# A nanobody against a Paracoccus DUF2147 protein

The surface this nanobody covered was a set of strands and a connecting loop on a DUF2147 domain-containing protein from Paracoccus. It combined a hydrophobic patch of isoleucine, leucine and methionine with a polar stretch carrying several arginines. All the complexes here were modeled, so the structures and binding outcomes are predictions rather than measurements.

Target sequence: MKLASLLFPLALIAAQPAFAADPLAGIWQTSPGRDGGFGHVQIKPCGAGLCGTVVRTFDASGKAVQASDLGAAILDQVQPTGGGGYGEGRIINPESGRSYTARLTLRGDQLDVGGCILMICRNAGTWQRVE

Starting nanobody: EVQLVESGGGLVQPGGSLRLSCAASGFTYNYYASAWFRQAPGKEREGVSGIIVKEGITYYADSVKGRFTISSDNAKNTVYLQMNSLRPEDTAVYYCAREEIPEKKEKKKDPPVYWGKGTLVTVSS

Backbone model:
Amino acid sequence: MKLASLLFPLALIAAQPAFAADPLAGIWQTSPGRDGGFGHVQIKPCGAGLCGTVVRTFDASGKAVQASDLGAAILDQVQPTGGGGYGEGRIINPESGRSYTARLTLRGDQLDVGGCILMICRNAGTWQRVE
Amino acid sequence: EVQLVESGGGLVQPGGSLRLSCAASGFTYNYYASAWFRQAPGKEREGVSGIIVKEGITYYADSVKGRFTISSDNAKNTVYLQMNSLRPEDTAVYYCAREEIPEKKEKKKDPPVYWGKGTLVTVSS
């Protein structure tokens, strides 16, 4: 009685493509404030969405300074809405602590940043990708 | 005590006009958003129009653009919704809402949204 060689077909487990990090993730330079100062906001995944915090602050001449909003949460759990849009989370004004419903539009290396209150939306500026 | 009181609702024929008022009392800030919402029977409440009073920035739902106009009279602390070319589908209870915008960090949490009790608008032959 000869032992038959059982060749089991190797099941090809289709490797799911590695999903790229959300294009919003990275470091973004804010539009200048009234005093010409600006910051860098790091955006990264948090829970089911994306969060942004101030990781660097600069004066109008571009010199690194230690401004009071360093370390502040600016974006809280914003969600992709399709077409480069993000919403449903919060955007926080670091000076007042007031939050608004976030509305962001990613356009390549530019990010239109805004917030909404009672359905009325304002553009707060356009941020530029740093990293 | 803060209060929002809507008025100006009623029965009107299709094509008619009404002007709603939202009178505010007891509020201390002059920087705020105000909005009109409506809820028809068996439907979810929906946004109609809004204004950021100090800035004059407005919003209109697509279904009311060109027919409705929101405005304010800051001296009277009152927000208005002029409703023209009314249709039967505009029939609803209309609610005024207000959310204040503090200019300085006075609280760690956002101000609440304040609501009126509503005013009924009926558009019917």
């Amino acid at each position: 009685m000869k032992l038959a060689s059982l060749l089991f077909p190797l099941a090809l487990i289709a490797a799911q493509p590695a999903f790229a990090a959300d294009p919003l993730a990275g470091i973004w330079q804010t539009s200048p404030g009234r005093d010409g100062g600006f910051g860098h906001v790091q955006i990264k995944p948090c829970g089911a969405g994306l969060c942004g915090t101030v990781v660097r602050t600069f004066d109008a001449s571009g010199k690194a300074v230690q401004a009071s909003d360093l370390g502040a949460a600016i974006l809280d759990q914003v969600q992709p809405t399709g077409g480069g849009g993000y919403g449903e989370g919060r955007i926080i004004n670091p000076e007042s602590g007031r939050s608004y419903t976030a509305r962001l539009t990613l356009r390549g290396d530019q990010l239109d940043v805004g917030g909404c209150i009672l359905m009325i939306c304002r553009n707060a500026g356009t941020w530029q990708r740093v990293e | 005590e803060v209060q929002l009181v809507e008025s100006g609702g009623g029965l009107v024929q299709p094509g008619g006009s009404l002007r709603l008022s939202c009178a505010a009392s007891g509020f201390t800030y002059n920087y705020y958003a105000s909005a009109w919402f409506r809820q028809a029977p068996g439907k979810e409440r929906e946004g109609v129009s809004g204004i950021i009073v100090k800035e004059g920035i407005t919003y209109y739902a697509d279904s009311v653009k060109g027919r409705f106009t929101i405005s304010s009279d800051n001296a009277k602390n009152t927000v208005y919704l002029q409703m023209n070319s009314l249709r039967p589908e505009d029939t609803a209870v209309y609610y005024c809402a207000r959310e204040e915008i503090p200019e300085k960090k006075e609280k760690k949490k956002d101000p609440p949204v304040y609501w009126g009790k509503g005013t009924l608008v009926t558009v019917s032959s």

Numbering runs sequentially along each chain and follows no antibody scheme. Each mutant was built on the running best and compared with it.

## CDR3 and the neighboring loops

For E99W, predicted binding to the target was much lower. The binder's Glu99, in CDR3, had packed against target Arg98, Ile117 and Leu118 and formed a salt bridge with the arginine. With tryptophan there, no reliable complex emerged. A large indole may not have fitted the space, though there was no trustworthy structure to confirm that.

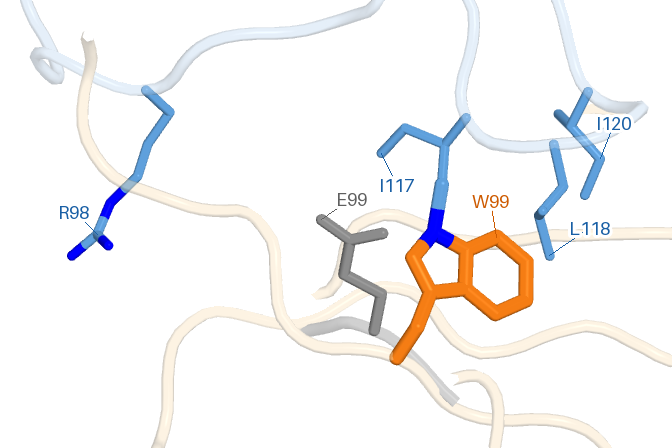
E99W near target Arg98, Ile117, Leu118 and Ile120, with the old side chain gray, the new one orange and target residues blue. Only one of the repeated predictions is pictured each time, with dashes for its possible hydrogen bonds; a bond that most other predictions lack is treated as absent in the text.

With I51T, recognition of the target was predicted to continue about unaltered. Isoleucine and threonine at this CDR2 position both only grazed target Ile120, so the more polar side chain probably had little to disturb.

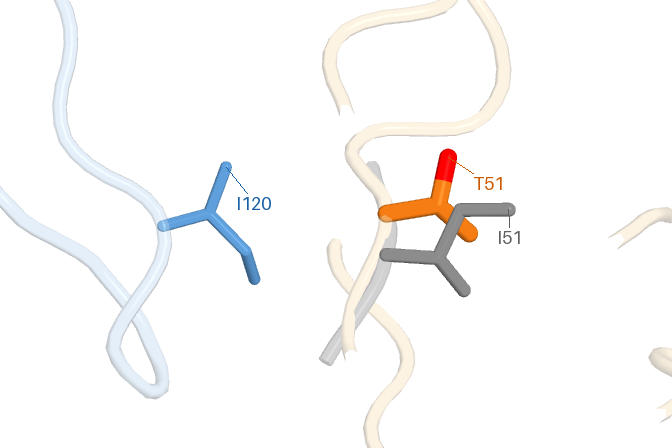
I51T beside target Ile120.

In silico, Y31R left affinity roughly where it was. The CDR1 tyrosine had hydrogen bonded to target Arg122, and its replacement put a positive charge near that same arginine. This looked unfavorable on paper, and the contacts did not explain why it was tolerated.

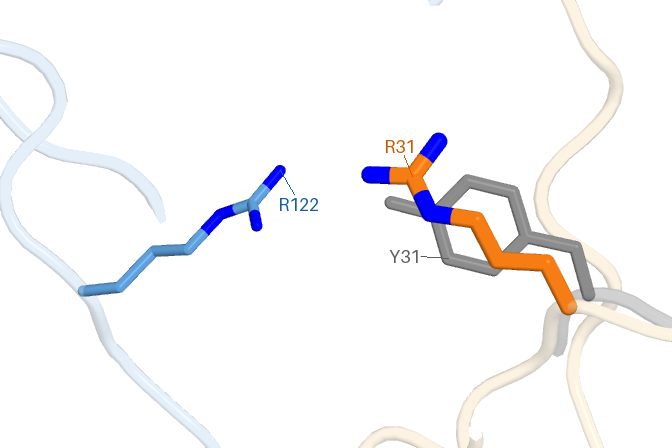
Y31R beside target Arg122.

For K105R, computed binding held about steady. The CDR3 lysine had rested on target Ser96, whereas arginine lay against Ile92 and Gly97. The binder's Tyr31 traded its bond to target Arg122 for packing on Arg98, and binder Ile101 reached target Arg98 and Tyr100. Meanwhile binder Ile57 and Tyr59 came off target Ile120, so gains and losses may have canceled. The starting design remained the running best.

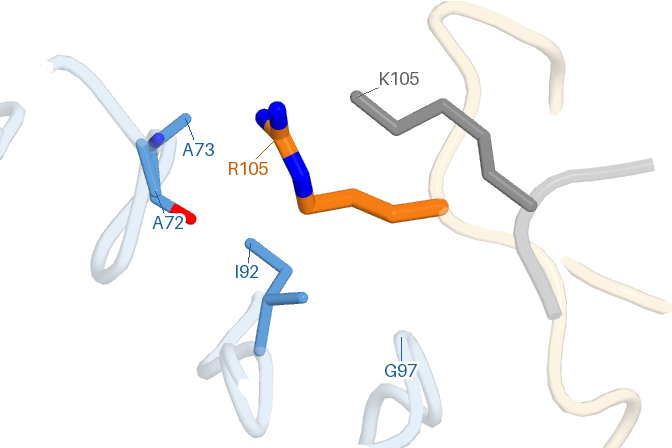
K105R with target Ala72, Ala73, Ile92 and Gly97, the old binder laid onto the new pose.

## CDR3 along the target's Arg98 strand

When E99D and I101Y were made together, predicted recognition deteriorated. The shorter Asp99 still touched target Ile117 and Leu118 but lost both the packing and the salt bridge with Arg98. The binder's Tyr101 leaned on target Arg98 instead of Ile117, where isoleucine had sat. Binder Ile57 also left target Ile120, and binder Lys105 left target Ser96. Neither mutation could be blamed individually.

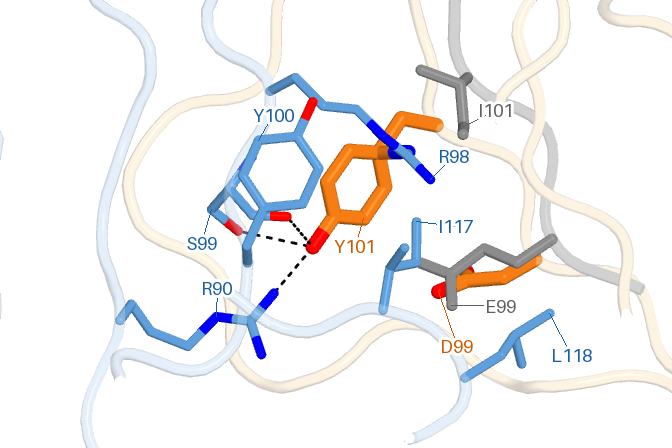
E99D and I101Y among target Arg90, Arg98, Ser99, Tyr100, Ile117 and Leu118.

In silico, A33Q with D110S lowered affinity sharply. The binder's small Ala33, in CDR1, had fitted against target Ile117 and Leu118. Its Asp110, in CDR3, had formed salt bridges with target Arg90 and Arg98 and hydrogen bonded to Ser99. The mutant had no dependable docked arrangement. Crowding by glutamine and removal of the acid were both possible causes.

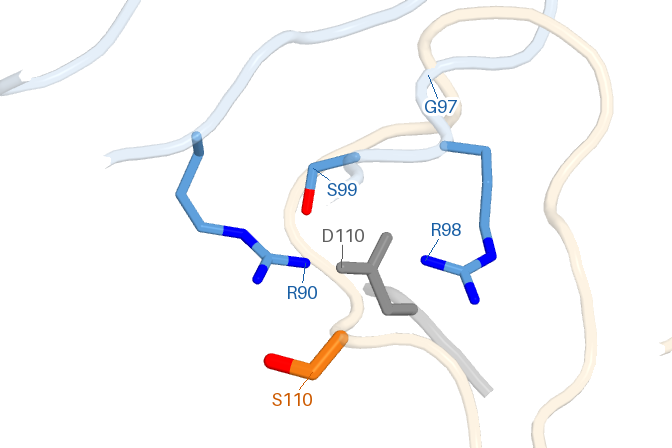
D110S near target Arg90, Gly97, Arg98 and Ser99, the mutant laid onto the earlier design's pose.

For S34M with D110K, predicted binding was also far lower. Ser34 in CDR1 had only brushed target Leu118 and Ile120. The pair enlarged that side chain and reversed the charge facing target Arg90 and Arg98, and no convincing complex resulted. Again, the effects of the two mutations could not be separated.

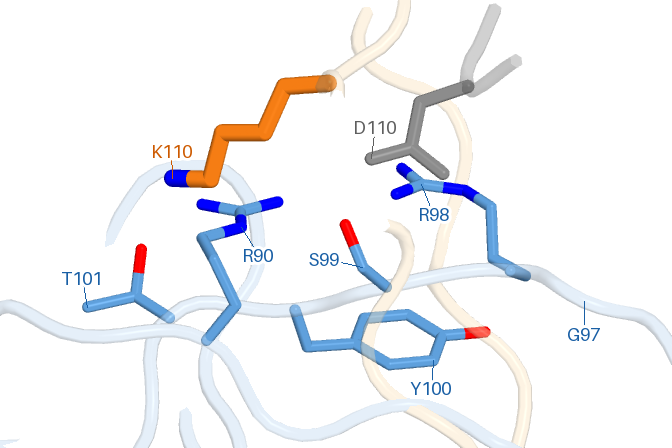
D110K near target Arg90 and the Gly97 to Thr101 stretch, the mutant laid onto the earlier design's pose.

With E103T and K108G, both in CDR3, modeled recognition improved, and this mutant became the running best. Glu103 had hardly reached target Ser96, while threonine packed against Arg98. Neither lysine nor glycine at binder position 108 held a lasting contact.

The nanobody also shifted on the target. Its Tyr29 hydrogen bonded to target Arg98, its Tyr31 moved from Arg122 to pack on Arg98, and its Glu55 gained a hydrogen bond to Tyr100. Binder Ala33 lost target Leu118, and binder Ile57 lost target Ile120. The binder's Glu99 and Asp110 no longer paired with target Arg98 either. The gain may have come from this rearrangement as a whole, and neither mutation was tested alone.

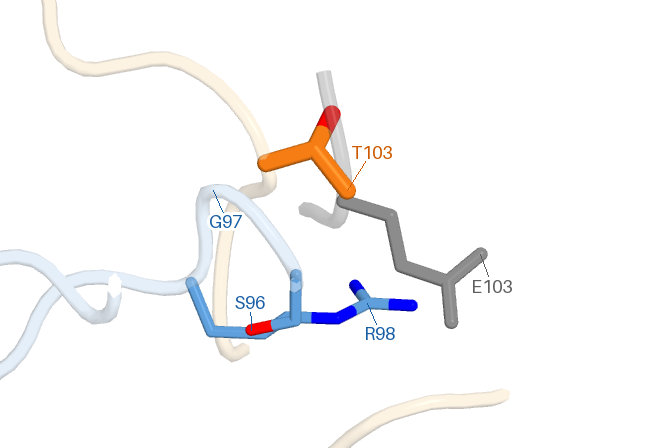
E103T with target Ser96, Gly97 and Arg98, the old binder laid onto the new pose.

## Around the hydrophobic patch

In silico, Y59D made little difference to affinity. The CDR2 tyrosine had packed on target Met119, whereas aspartate touched Ile120 and formed a salt bridge with Arg122. However, binder Glu55 lost its own bridge to that arginine and its bond to target Tyr100, and binder Ile57 came off Arg122 too. One acid seemed simply to have taken over from another.

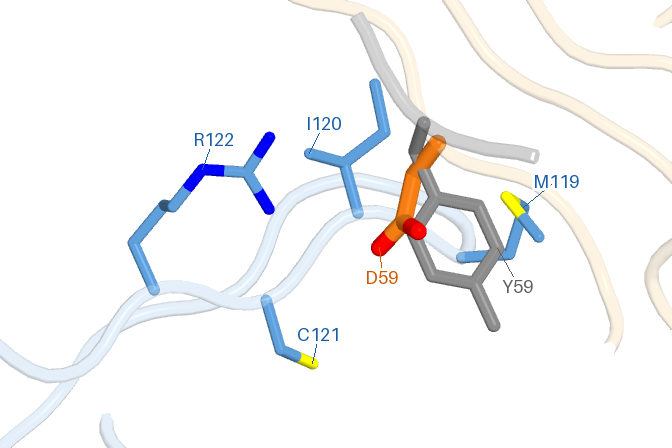
Y59D beside target Met119, Ile120, Cys121 and Arg122.

For E99R, predicted binding was lower. Arginine packed against target Ile117 and Leu118 just as glutamate had, but the hydrogen bond from binder Tyr29 to target Arg98 disappeared. Glu99 had no salt bridge to lose in this pose, although an acid may still have suited the arginine-rich surroundings better.

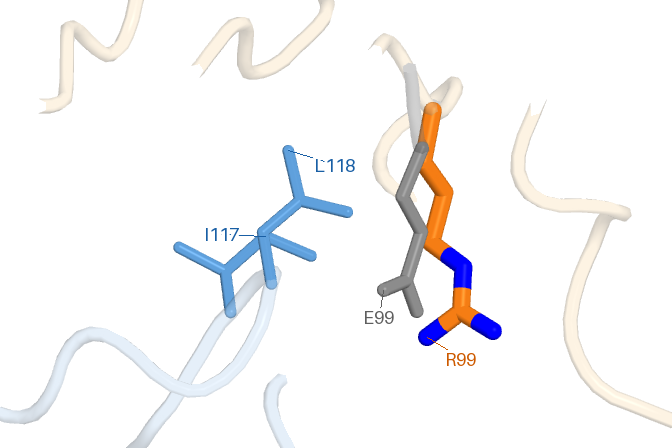
E99R against target Ile117 and Leu118.

With I52K, recognition was predicted to deteriorate badly. Ile52 in CDR2 had packed on both target Ile117 and Ile120. Lysine kept only Ile120 and brought its charge close to target Arg122. The bonds from binder Tyr29 and Glu55 to target Arg98 and Tyr100 were lost, as was binder Ala97's contact with target Leu118. Binder Ala33 and Ile57 regained some packing, but that apparently could not offset a poorer hydrophobic fit and charge repulsion.

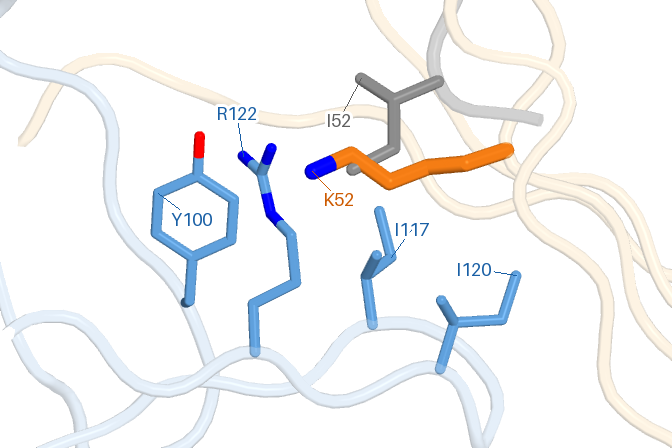
I52K among target Tyr100, Ile117, Ile120 and Arg122.

In silico, G50P reduced affinity. The glycine in CDR2 had only skimmed target Met119 and Ile120, and proline packed properly on Ile120. Binder Ala33 gained target Leu118 while binder Ala97 lost it, and binder Tyr29 let go of target Arg98. Proline restricts the backbone and lacks an amide hydrogen, which may have cost more than the added contact was worth.

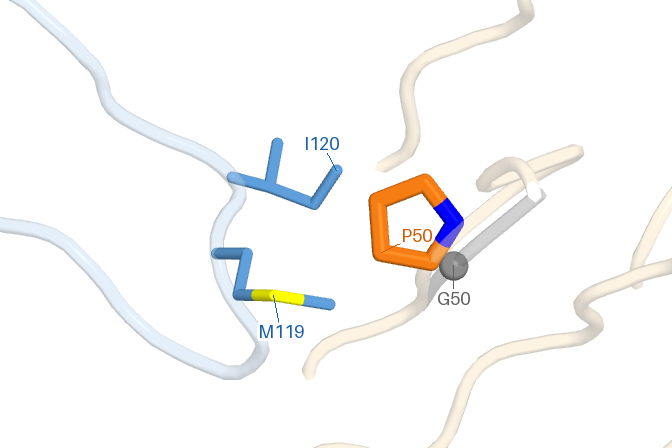
G50P beside target Met119 and Ile120.

## The CDR3 backbone and the side chains around it

For D110K on its own, predicted binding was higher, and the mutation was carried into the running best. In the shifted pose, the binder's Asp110 had retained only its salt bridge to target Arg90. Lysine gave that up and scarcely touched Arg90 and Thr101, while binder Ala97 lost target Leu118, so the contacts did not explain the gain.

The same mutation had fared very poorly alongside S34M, when Asp110 was more heavily engaged. Either the partner mutation or the different pose could account for the contrast.

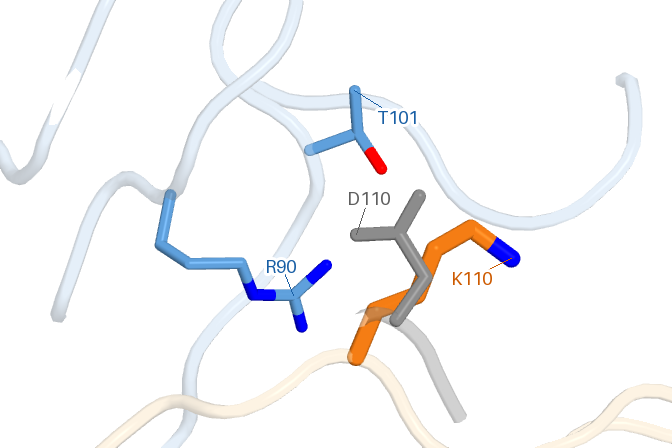
D110K near target Arg90 and Thr101.

With P102F, computed recognition continued much as before. This CDR3 position held a backbone-to-backbone hydrogen bond with target Ser99, and phenylalanine preserved it, probably because the bond did not involve the side chain. The binder's framework residue Phe37 picked up target Met119, while binder Tyr29 and Ile101 lost their hydrogen bonds to target Arg98.

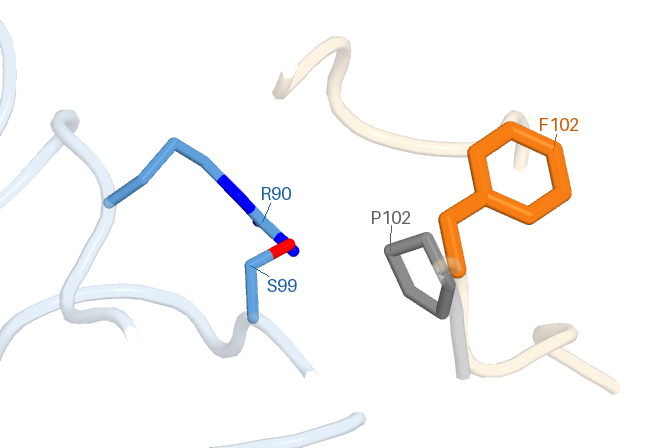
P102F near target Arg90 and Ser99.

In silico, I52Y lowered affinity steeply. Tyrosine kept target Ile117 but reached toward Tyr100 in place of Ile120. Binder Glu55 lost its bond to target Tyr100 and binder Ala35 came off target Met119, although binder Glu99 gained a bond to the backbone of target Leu118. Taken with the lysine mutant, this suggested that position 52 needed a compact hydrophobic side chain touching both target isoleucines.

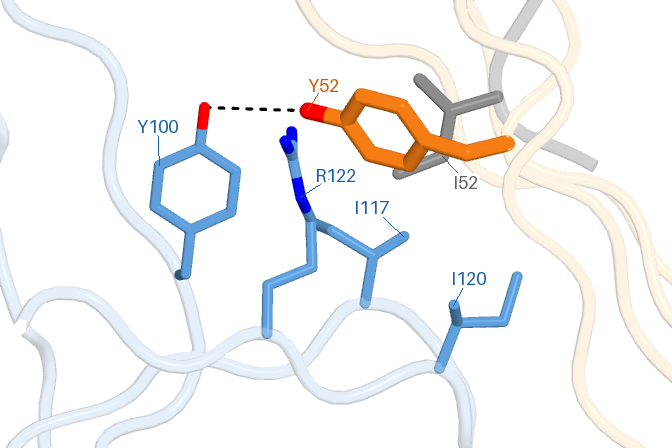
I52Y among target Tyr100, Ile117, Ile120 and Arg122.

For E99M, modeled binding was lower. Methionine kept the packing on target Ile117 and Leu118, and contact with target Met119 merely passed from binder Ala35 to Phe37. Those changes explained little. Since the tryptophan, arginine and aspartate-containing mutants had also fallen behind, glutamate's combination of length and charge may have mattered.

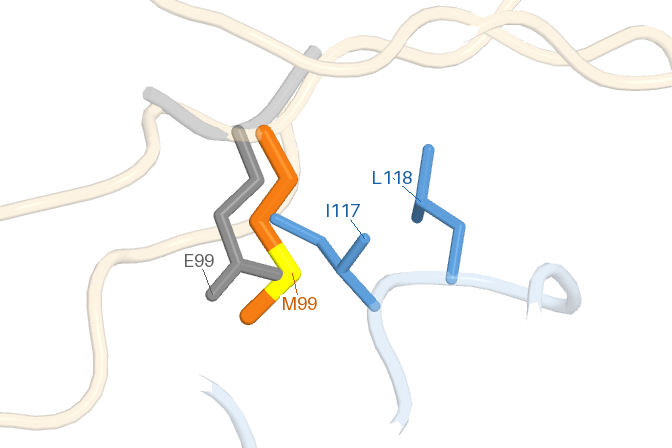
E99M against target Ile117 and Leu118.

With I101V, predicted recognition improved, giving a new running best. Like isoleucine, valine packed against target Arg98, Tyr100 and Ile117, with its backbone hydrogen bonded to Arg98. Binder Ala33 regained target Leu118 and binder Phe37 gained target Met119, although binder Tyr29 lost its bond to target Arg98. The slightly smaller side chain may have let the nanobody settle more closely onto the hydrophobic loop.

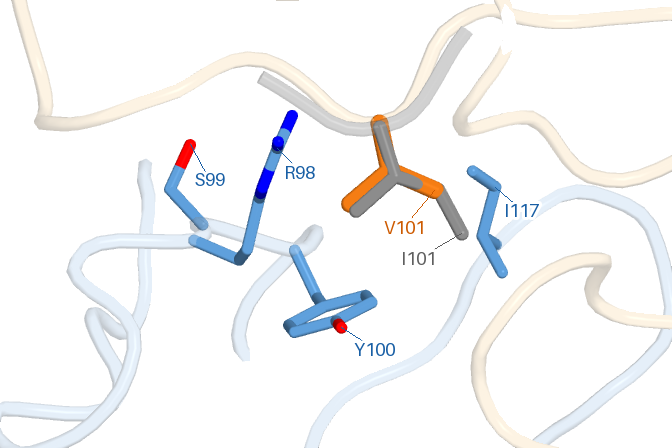
I101V with target Arg98, Ser99, Tyr100 and Ile117.

In silico, Y31K cut affinity heavily. Lysine still lay on target Arg98, as the tyrosine had, but its charge sat near both Arg98 and Arg122. Binder Val101 and Glu55 lost their bonds to target Arg98 and Tyr100, and binder Ala35 left target Met119, while binder Glu99 gained a bond to the target's Leu118 backbone. Arginine had been tolerated here in the starting pose, where it approached only Arg122. The penalty may therefore have arisen because position 31 now also sat against target Arg98.

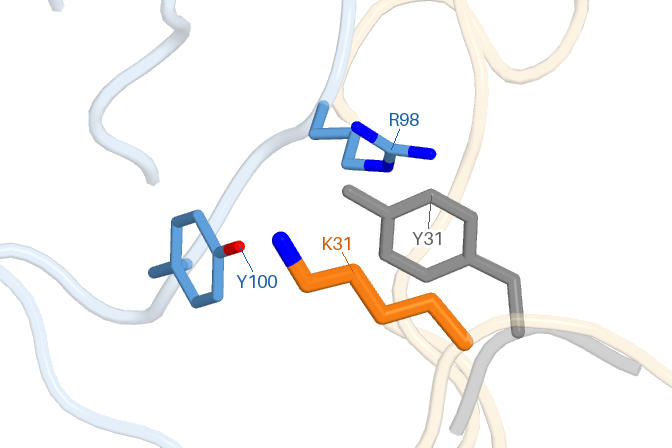
Y31K near target Arg98 and Tyr100.

## The whole interface

The best design overall carried I101V, E103T, K108G and D110K. It was predicted to bind far better than the starting nanobody, with a confidently modeled interface.

Final nanobody: EVQLVESGGGLVQPGGSLRLSCAASGFTYNYYASAWFRQAPGKEREGVSGIIVKEGITYYADSVKGRFTISSDNAKNTVYLQMNSLRPEDTAVYYCAREEVPTKKEKGKKPPVYWGKGTLVTVSS

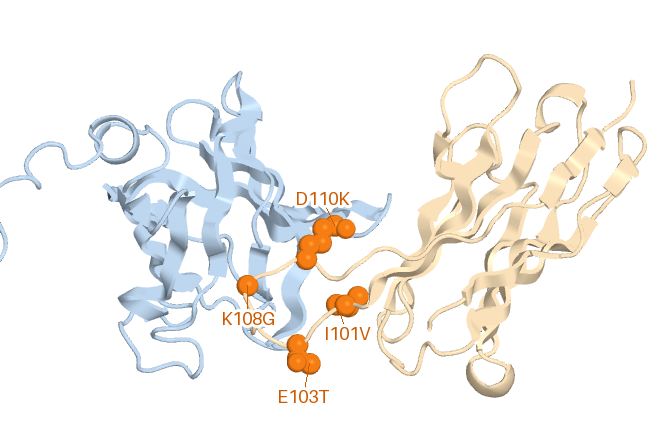
The final complex, with the target pale blue, the binder pale orange and the side chains that differ from the start shown as orange spheres.

The predictions favored close coverage of the target's hydrophobic Ile117 to Ile120 stretch. On the binder, that meant isoleucine at 52, small alanines at 33, 35 and 97, and support from Phe37 and Val113. Glutamate was preferred at 99, even where its visible role was only packing.

Along the target's Gly97 to Tyr100 strand, the favored design used backbone hydrogen bonds from binder Val101, Pro102 and Lys104, with Tyr31, Val101 and Thr103 packed against target Arg98. A small branched side chain suited binder position 101, while 51, 59, 102 and 105 tolerated the substitutions tried. Target Arg122 was paired with an acid, the binder's Glu55, which also bonded to target Tyr100.

The models argued against replacing the binder's Glu99, against lysine or tyrosine at 52, against proline at 50, and against a positive charge at 31 once it sat close to both target Arg98 and Arg122. They did not favor acids everywhere on this arginine-rich surface, since lysine was preferred over aspartate at binder position 110 in the shifted pose.